# Mutational analysis of a minibinder against a helicase associated domain-containing protein

The starting design was a helical minibinder of 93 residues, modelled with its third and fourth helices lying against a helicase associated domain-containing protein from the Streptomyces griseus group. All structures and outcomes described here were computed, and no affinity was measured.

Target sequence, possibly a single domain: QAFERGLGALAQWVEREGADRPVPRGAVVQVAVDGEAEPVPVRLGVWISNTKARKDRLNTDQLTSLAKLGMAWAGPASAIATVPARHALQPAPPKKTHRSSV

Starting binder sequence: QRRWIIRLLRRALRRLRRRGEGDEEEEEEAEAILEAYGEYFEEELKRRNPRALQVYRRLRSILKSMPSGDSRTRRAVLRIIIEMILRVLERSS

Predicted structure:
Amino acid sequence: QAFERGLGALAQWVEREGADRPVPRGAVVQVAVDGEAEPVPVRLGVWISNTKARKDRLNTDQLTSLAKLGMAWAGPASAIATVPARHALQPAPPKKTHRSSV
Amino acid sequence: QRRWIIRLLRRALRRLRRRGEGDEEEEEEAEAILEAYGEYFEEELKRRNPRALQVYRRLRSILKSMPSGDSRTRRAVLRIIIEMILRVLERSS
């Protein structure tokens, strides 16, 4: 759900701004959602930051999709760097108690 | 013929948006439409919105790069492509 919506927002942003521009942290994209009368705002900049921080939880299809839409951190070189997230700024999966608690 | 293609895309999109449980028929149908009308979509995107064509090509490349299976990402990419095509075609002329 959230990944699908975020990916759609990224695709729309790239369509509007081009793949060569970095996505600002404050970027918001209005995404049409079936069953909703109005577009839903997606905080794309925040979503990208969170998704990058958790890239070790993404499967190959998800990483490929992000990389093809201009997220260099998700590309093949980064796929090599997705060797367990011990090196990715310590996503700290077991140390923090506020992960997967829900 | 354009109206027919738009109706076909709309139905495919609605089927992809249903929370059907990874039924491959909806994905195969959507891919078949993209293959059958691929040249038409490229020409229309090129004419109407070259940036959208660039994104379209990236998304189609994603589909070719995916390991198949129960990928929710594949369905998401198909939906994104179809939504983009519809936006471009429905803006008229």

On binder helix 3, Arg51, Ala52 and Val55 gathered around target Glu15, while Leu59 and Ile62 met target Ser65, Lys68 and Leu69. On helix 4, Ala76 rested against target Glu4, and Ile80 against target Leu7 and Gly8. Binder arginines formed salt bridges with target Glu4, Glu15 and Asp34. Throughout, residues belong to the binder unless identified as the target's.

## Trial 1

The mutations p.Glu31Asp, in helix 2, and p.Asp70Asn, in the loop before helix 4, replaced residues with no persistent target contact. Their predicted consequence was greatly strengthened binding relative to the starting design, and this variant became the running best. Neither new residue engaged the target, so contacts did not explain the gain. Removing a negative charge near an acidic surface may have helped.

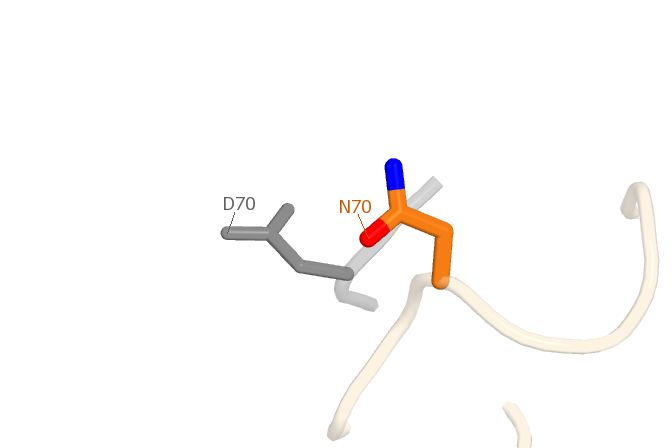
The p.Asp70Asn site, with the old side chain gray and the new one orange; target residues, blue elsewhere, are too distant to be drawn. Dashes in these pictures mark polar contacts in a single prediction; only those that persist from model to model count as bonds in the text.

## Trial 2

In helix 3, p.Arg58Ile replaced a hydrogen-bond donor to the backbone of target Lys68. In helix 4, p.Arg79Lys and p.Glu83Arg changed residues that grazed target Glu4 and Ala32, respectively. The combination was predicted to enhance affinity and was carried forward. Ile58 lay against target Lys68 and Leu69, Lys79 formed salt bridges with target Glu4 and Asp34, and Arg83 also paired with target Asp34. Nonpolar packing and better charge complementarity could each have contributed.

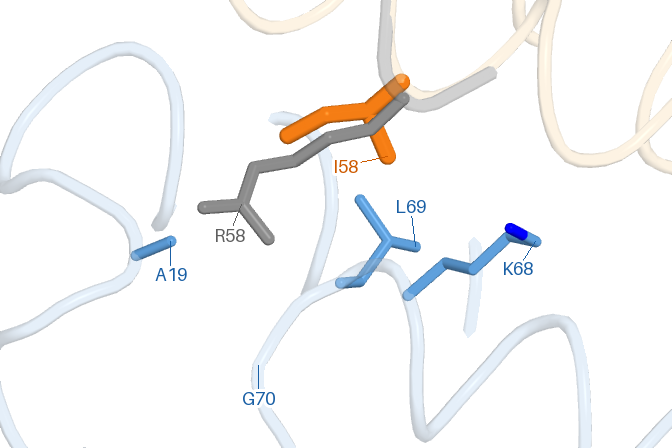
The p.Arg58Ile site beside target Lys68 and Leu69.

## Trial 3

This trial paired p.Glu39Ser, at a noncontacting helix 2 position, with p.Ile80Leu, where isoleucine had covered target Leu7 and Gly8. With both in place, the binder was predicted to underperform the running best, which was retained. Leu80 kept the same partners, but Asn49 lost its hydrogen bond to target Glu15 and Lys79 its salt bridge to target Glu4. Leucine's different branching may have shifted the fit, although its effect was not isolated.

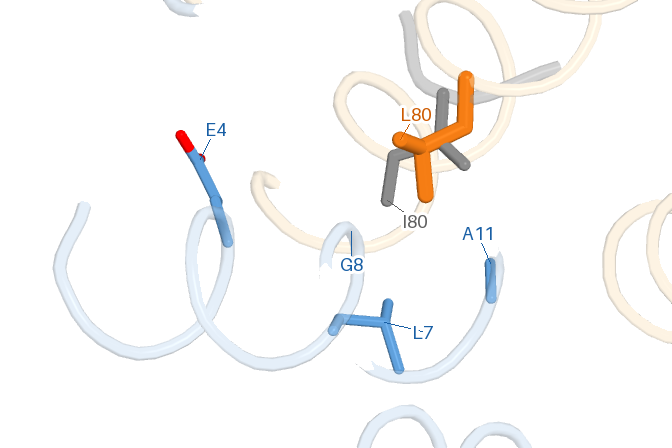
The p.Ile80Leu site beside target Leu7 and Gly8.

## Trial 4

Here p.Arg17Glu reversed a helix 1 charge paired with target Asp34, p.Asn49Ser and p.Arg51Ile changed partners of target Glu15, and p.Ile80Pro replaced the contact with target Leu7 and Gly8. The computed consequence was greatly weakened binding, and the variant was discarded. It could not be placed reliably on the target. Proline probably disturbed helix 4, and Glu17 may have repelled target Asp34.

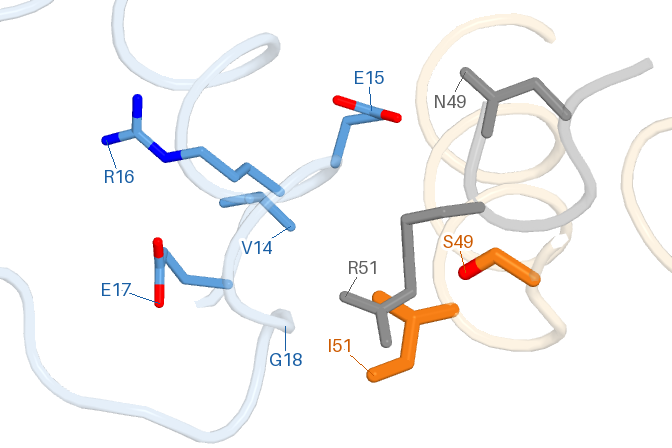
The p.Arg51Ile and p.Asn49Ser sites near target Glu15, Arg16 and Glu17.

## Trial 5

The mutations were p.Arg2Met, p.Ser65Asp and p.Met66Thr. Arg2 had no stable partner, Ser65 skimmed target Thr64 and Lys68, and loop residue Met66 leaned on target Asp61. The modelled change was about affinity-neutral and was not adopted. Asp65 formed a salt bridge with target Lys68, and Thr66 met target Asp61 and Thr64. The new ion pair may have only repaid the cost of displacing water.

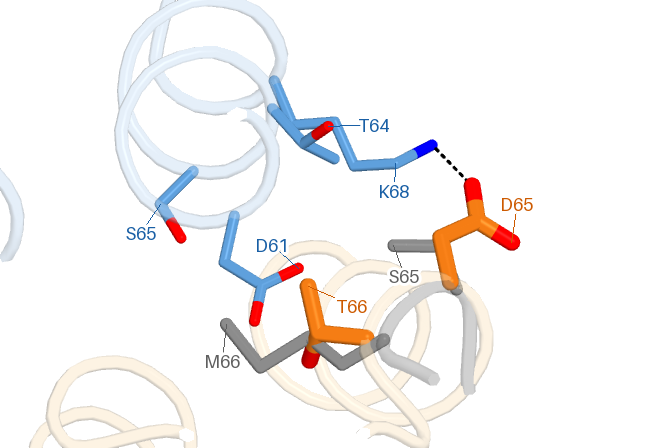
The p.Met66Thr and p.Ser65Asp sites near target Asp61, Thr64 and Lys68.

## Trial 6

This trial combined p.Arg17Gln, p.Arg48His, p.Met66Thr and p.Thr73Met. Arg17 had paired with target Asp34, Arg48 in helix 2 lacked a partner, and Met66 and Thr73 touched target Asp61, with Thr73 also reaching target Gln62. The resulting binder was predicted to outbind the running best and replaced it. Met73, in helix 4, contacted target Phe3 and Asp61, and Gln17 hydrogen-bonded to target Asp34, whereas His48 and Thr66 made only marginal contact. Methionine against an aromatic ring offered a plausible, though unisolated, source of the gain.

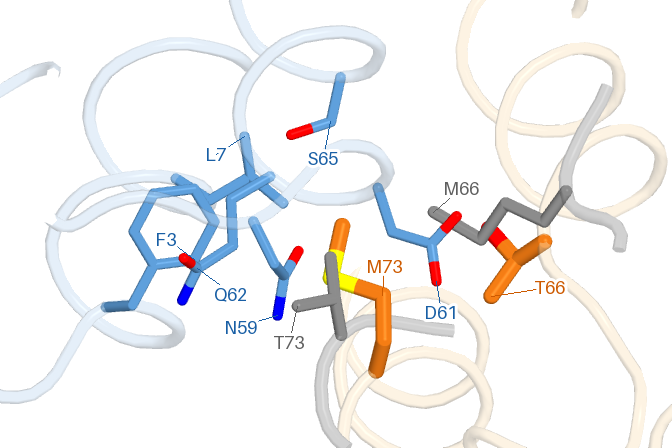
The p.Thr73Met and p.Met66Thr sites near target Phe3, Asp61 and Gln62.

## Trial 7

The mutations were p.Ser65Asp, p.Asn70Glu and p.Lys79Ala. Ser65 lightly touched target Asp61, Thr64 and Lys68, Asn70 by now hydrogen-bonded to target Asp61, and Lys79 bridged target Glu4 and Asp34. The predicted consequence was weakened binding, so the running best stood. Asp65 again paired with target Lys68, but Glu70 sat close to target Asp61 and Ala79 made no lasting contact. Repulsion and the missing lysine probably outweighed the added salt bridge.

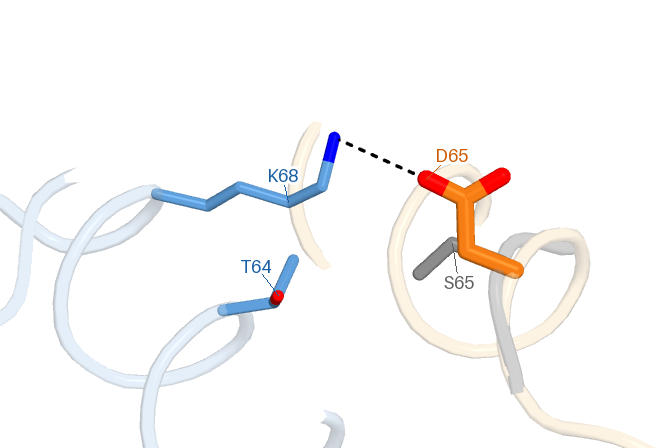
The p.Ser65Asp site beside target Thr64 and Lys68.

## Trial 8

Here p.Arg51Glu changed a residue lying along target Glu15 to Glu17, p.Ile80Ala shortened the contact with target Leu7 and Gly8, and p.Met84Ala shortened a helix 4 neighbour of target Glu15. The variant was computed to be strongly affinity-reducing and was dropped. No dependable binding mode emerged. Likely causes included an acid facing other acids and the loss of nonpolar bulk.

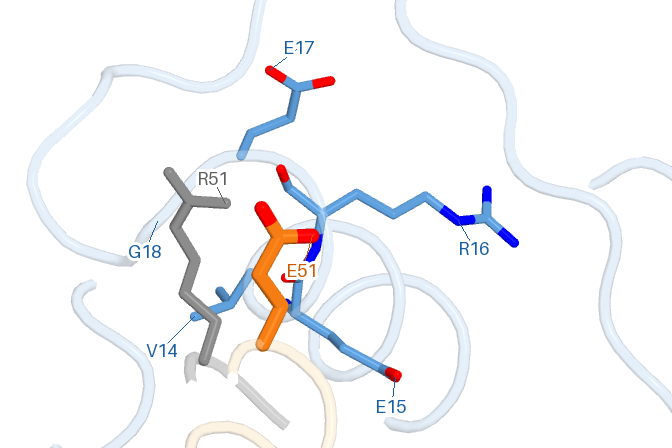
The p.Arg51Glu site near target Glu15 and Glu17, with the variant laid onto the earlier design's pose.

## Trial 9

The loop mutation p.Pro67Ser, where proline grazed target Asp61, accompanied p.Ile80Leu, opposite target Leu7 and Gly8. With these in place, the binder was expected to roughly match the running best, which was kept. Ser67 hydrogen-bonded to target Asp61 through backbone and side chain, while Leu80 retained target Gly8 but lost target Leu7. The added polar contacts may have offset a poorer leucine fit.

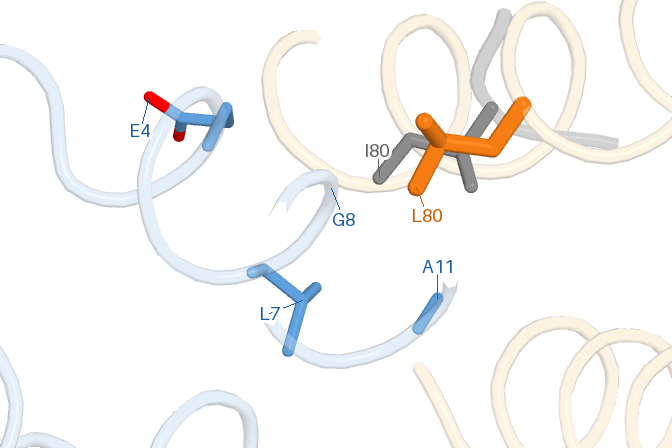
The p.Ile80Leu site among target Glu4, Leu7, Gly8 and Ala11.

## Trial 10

The mutations p.Asn49Tyr, p.Ala52Val and p.Arg87His all changed partners of target Glu15, with Arg87 also touching target Gln12, while p.Ala76Val enlarged the residue against target Glu4. The modelled consequence was much weaker binding, and none was kept. Both valines preserved the alanines' contacts, but Tyr49 and His87 disengaged. The lost hydrogen bond and salt bridge to target Glu15 probably mattered, and crowding by valine was also possible.

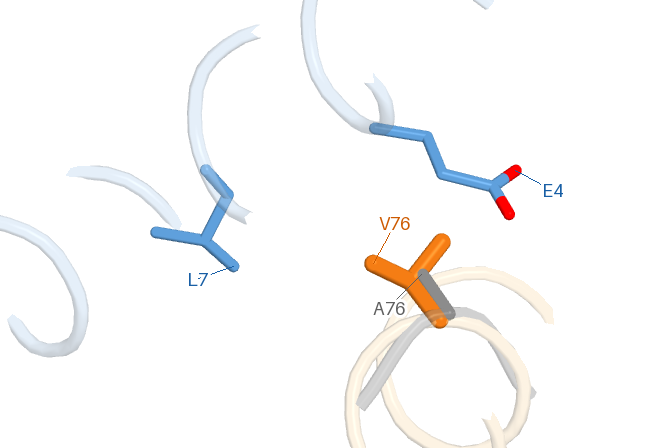
The p.Ala76Val site beside target Glu4 and Leu7.

## Trial 11

In helix 3, p.Val55Thr changed the contact with target Ala11, Val14 and Glu15, and p.Ile62Tyr that with target Ser65, Lys68 and Leu69. In helix 4, p.Ala76Ser and p.Arg87Glu replaced partners of target Glu4 and Glu15, respectively. The set was predicted to reduce affinity sharply and was rejected. The binder's placement became uncertain, perhaps because snug nonpolar residues became polar or bulky while a salt bridge gave way to repulsion.

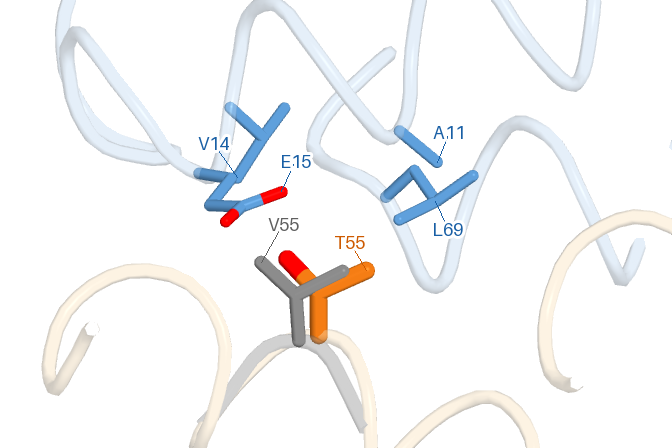
The p.Val55Thr site near target Ala11, Val14 and Glu15, with the variant laid onto the earlier design's pose.

## Trial 12

Here p.Ile58Val trimmed the side chain against target Lys68 and Leu69, and p.Pro67Ile replaced a glancing contact with target Asp61. In the prediction, the binder appeared about level with the running best and did not displace it. Val58 kept the same partners, and the Ile67 backbone hydrogen-bonded to target Asp61. A smaller aliphatic residue apparently sufficed at position 58.

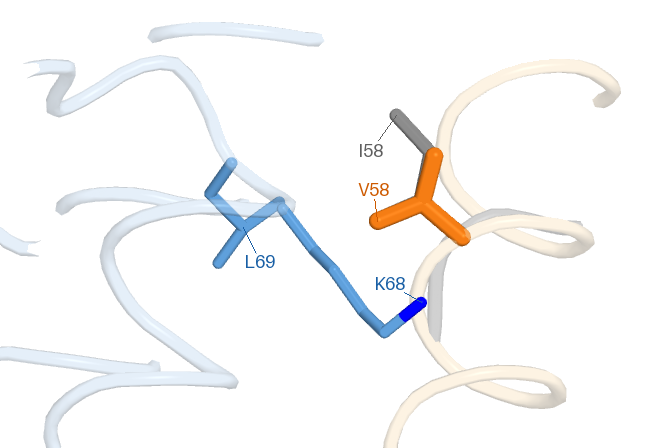
The p.Ile58Val site beside target Lys68 and Leu69.

## Trial 13

The helix 3 mutations p.Ala52Gly and p.Leu59Val shortened residues resting on target Glu15 and Ala11, respectively. Weakened binding was the computed consequence, and the running best remained. Gly52 only brushed target Glu15, while Val59 left target Ala11 and scarcely reached target Leu69. Looser packing and lower helix propensity were both plausible causes.

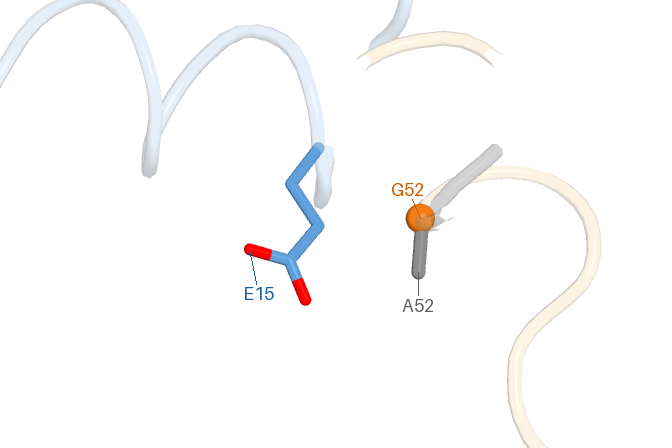
The p.Ala52Gly site beside target Glu15.

## Trial 14

The mutations p.Ala52Glu and p.Ala76Leu enlarged the alanines facing target Glu15 and Glu4, and p.Ile58Thr added polarity against target Lys68 and Leu69. The variant was modelled as strongly affinity-reducing and was set aside. Its orientation on the target was unresolved. The alanine sites may have lacked room, and Glu52 would have confronted a like charge.

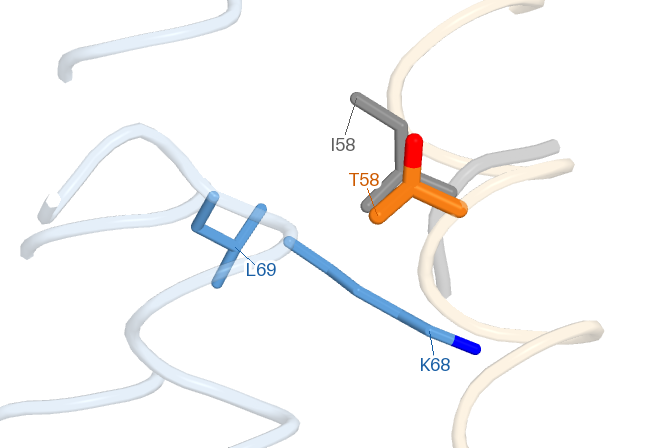
The p.Ile58Thr site beside target Lys68 and Leu69.

## Trial 15

This trial introduced p.Gln17Met, p.Arg51His and p.Arg83Met. Gln17 had hydrogen-bonded to target Asp34 and Arg51 to the backbone of target Arg16, while Arg83 bridged target Glu4 and Asp34. The binder was predicted to fall short of the running best and was not retained. Those polar bonds disappeared, leaving Met17 against target Asp34, His51 against target Glu15 and Gly18, and Met83 just reaching target Ala32. Packing alone seemed a poor substitute.

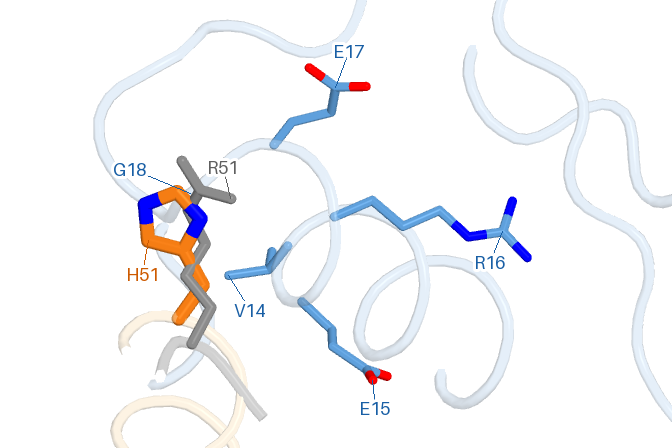
The p.Arg51His site near target Glu15, Arg16 and Gly18.

## Trial 16

Here p.Ile58Glu placed a charge at the contact with target Lys68 and Leu69, and p.Arg83Phe replaced the arginine paired with target Glu4 and Asp34. The predicted consequence was greatly weakened binding, and both were discarded. Glu58 hardly touched its neighbours, despite the nearby lysine, and Phe83 lay against target Ala32. Lost aliphatic packing probably compounded the lost salt bridges.

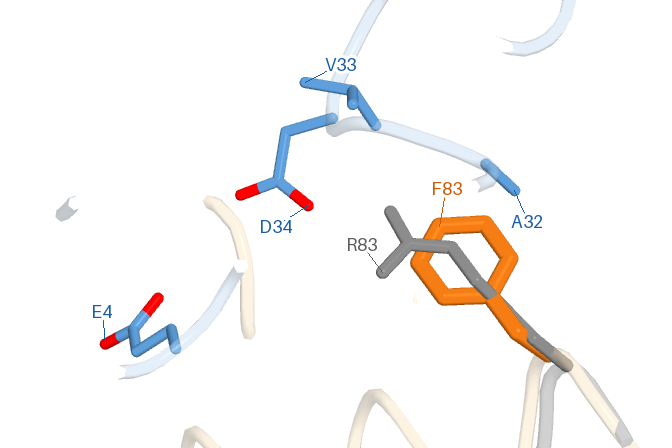
The p.Arg83Phe site near target Glu4, Ala32 and Asp34.

## Trial 17

The mutations were p.Leu59Met, p.Ala76Asn and p.Lys79Arg. Leu59 had touched target Ala11, Ala76 target Glu4, and Lys79 target Glu4 and Asp34. The change was computed to be affinity-reducing and was not adopted. Met59 moved to target Leu69, Asn76 stayed against target Glu4, and Arg79 paired only with that glutamate, which Arg83 released. The larger side chains may have disrupted the salt-bridge network.

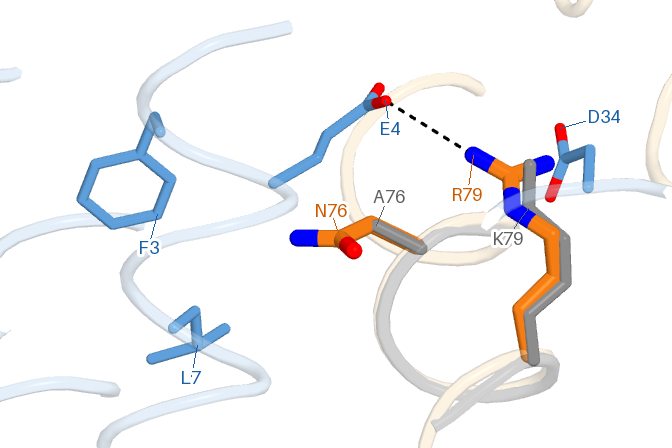
The p.Lys79Arg and p.Ala76Asn sites near target Glu4 and Asp34.

## Trial 18

The loop mutation p.Asn49Arg replaced a hydrogen-bond donor to the backbone of target Glu15, and p.Ile80Gln put an amide opposite target Leu7 and Gly8. With both present, the binder was expected to underperform the running best, which stood. Arg49 formed a salt bridge with target Glu15, but Gln80 lost target Leu7, and Lys79 and Arg83 both released target Glu4. Glutamine probably suited this nonpolar patch poorly.

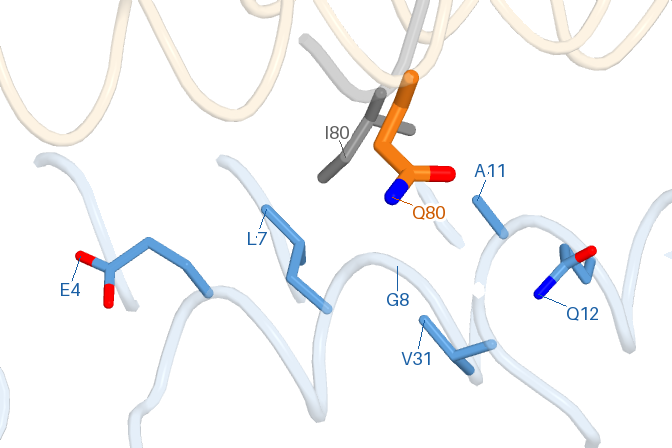
The p.Ile80Gln site near target Leu7, Gly8 and Ala11.

## Trial 19

This trial joined p.Pro67Ile, at the light contact with target Asp61, to p.Arg83Leu, at the bridge to target Glu4 and Asp34. The modelled consequence was weakened binding, and neither was kept. Ile67 and Leu83 only grazed target Asp61 and Ala32, respectively. Because Ile67 had been tolerated in trial 12, loss of the arginine was the likelier cause.

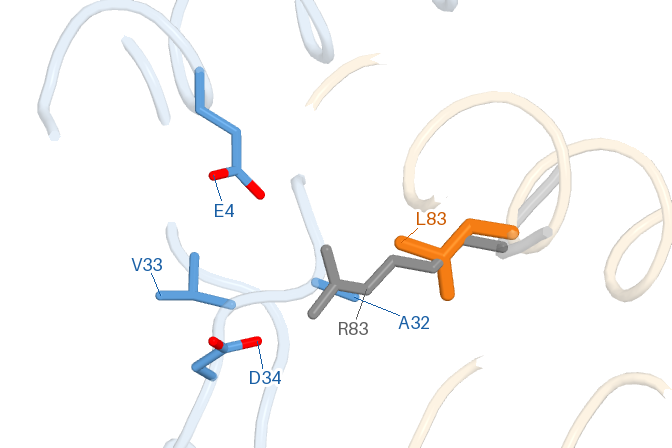
The p.Arg83Leu site near target Glu4, Ala32 and Asp34.

## Final design and target preferences

The best design overall came from trial 6 and was predicted to bind far better than the starting design. It carried p.Glu31Asp and p.Asp70Asn from trial 1; p.Arg58Ile, p.Arg79Lys and p.Glu83Arg from trial 2; and p.Arg17Gln, p.Arg48His, p.Met66Thr and p.Thr73Met from trial 6. Its interface was modelled with confidence.

Final binder sequence: QRRWIIRLLRRALRRLQRRGEGDEEEEEEADAILEAYGEYFEEELKRHNPRALQVYRILRSILKSTPSGNSRMRRAVLKIIIRMILRVLERSS

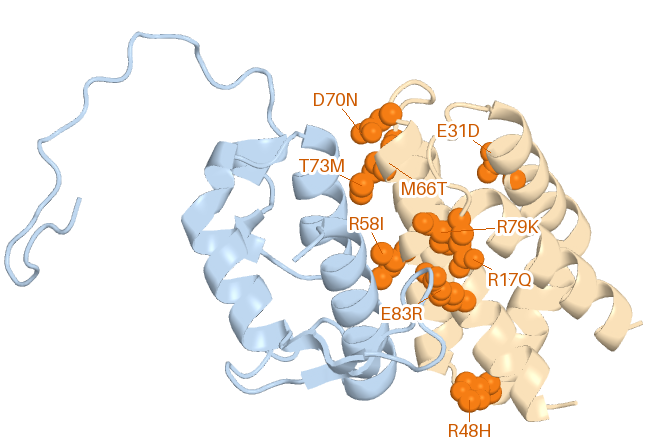
The final complex, with the target pale blue, the binder pale orange and side chains that differ from the start as orange spheres.

Because mutations were always tested in groups, preferences at single positions remained inferences. The predictions favored positive charges and hydrogen-bond donors opposite the target's acids: Lys79 and Arg83 for target Glu4 and Asp34, Gln17 for target Asp34, Asn70 for target Asp61, and Asn49, Arg51 and Arg87 around target Glu15.

They also favored closely fitted nonpolar residues along helices 3 and 4: Val55 and Leu59 at target Ala11, isoleucine or valine at position 58 together with Ile62 at target Lys68 and Leu69, Met73 at target Phe3, and Ile80 at target Leu7 and Gly8. Alanine was preferred at positions 52 and 76. The predictions disfavored combinations that placed acids at binder positions 17, 51, 52, 58, 70 or 87, enlarged either alanine, removed the positive charge at 79 or 83, or put a small, polar or helix-breaking residue at 80.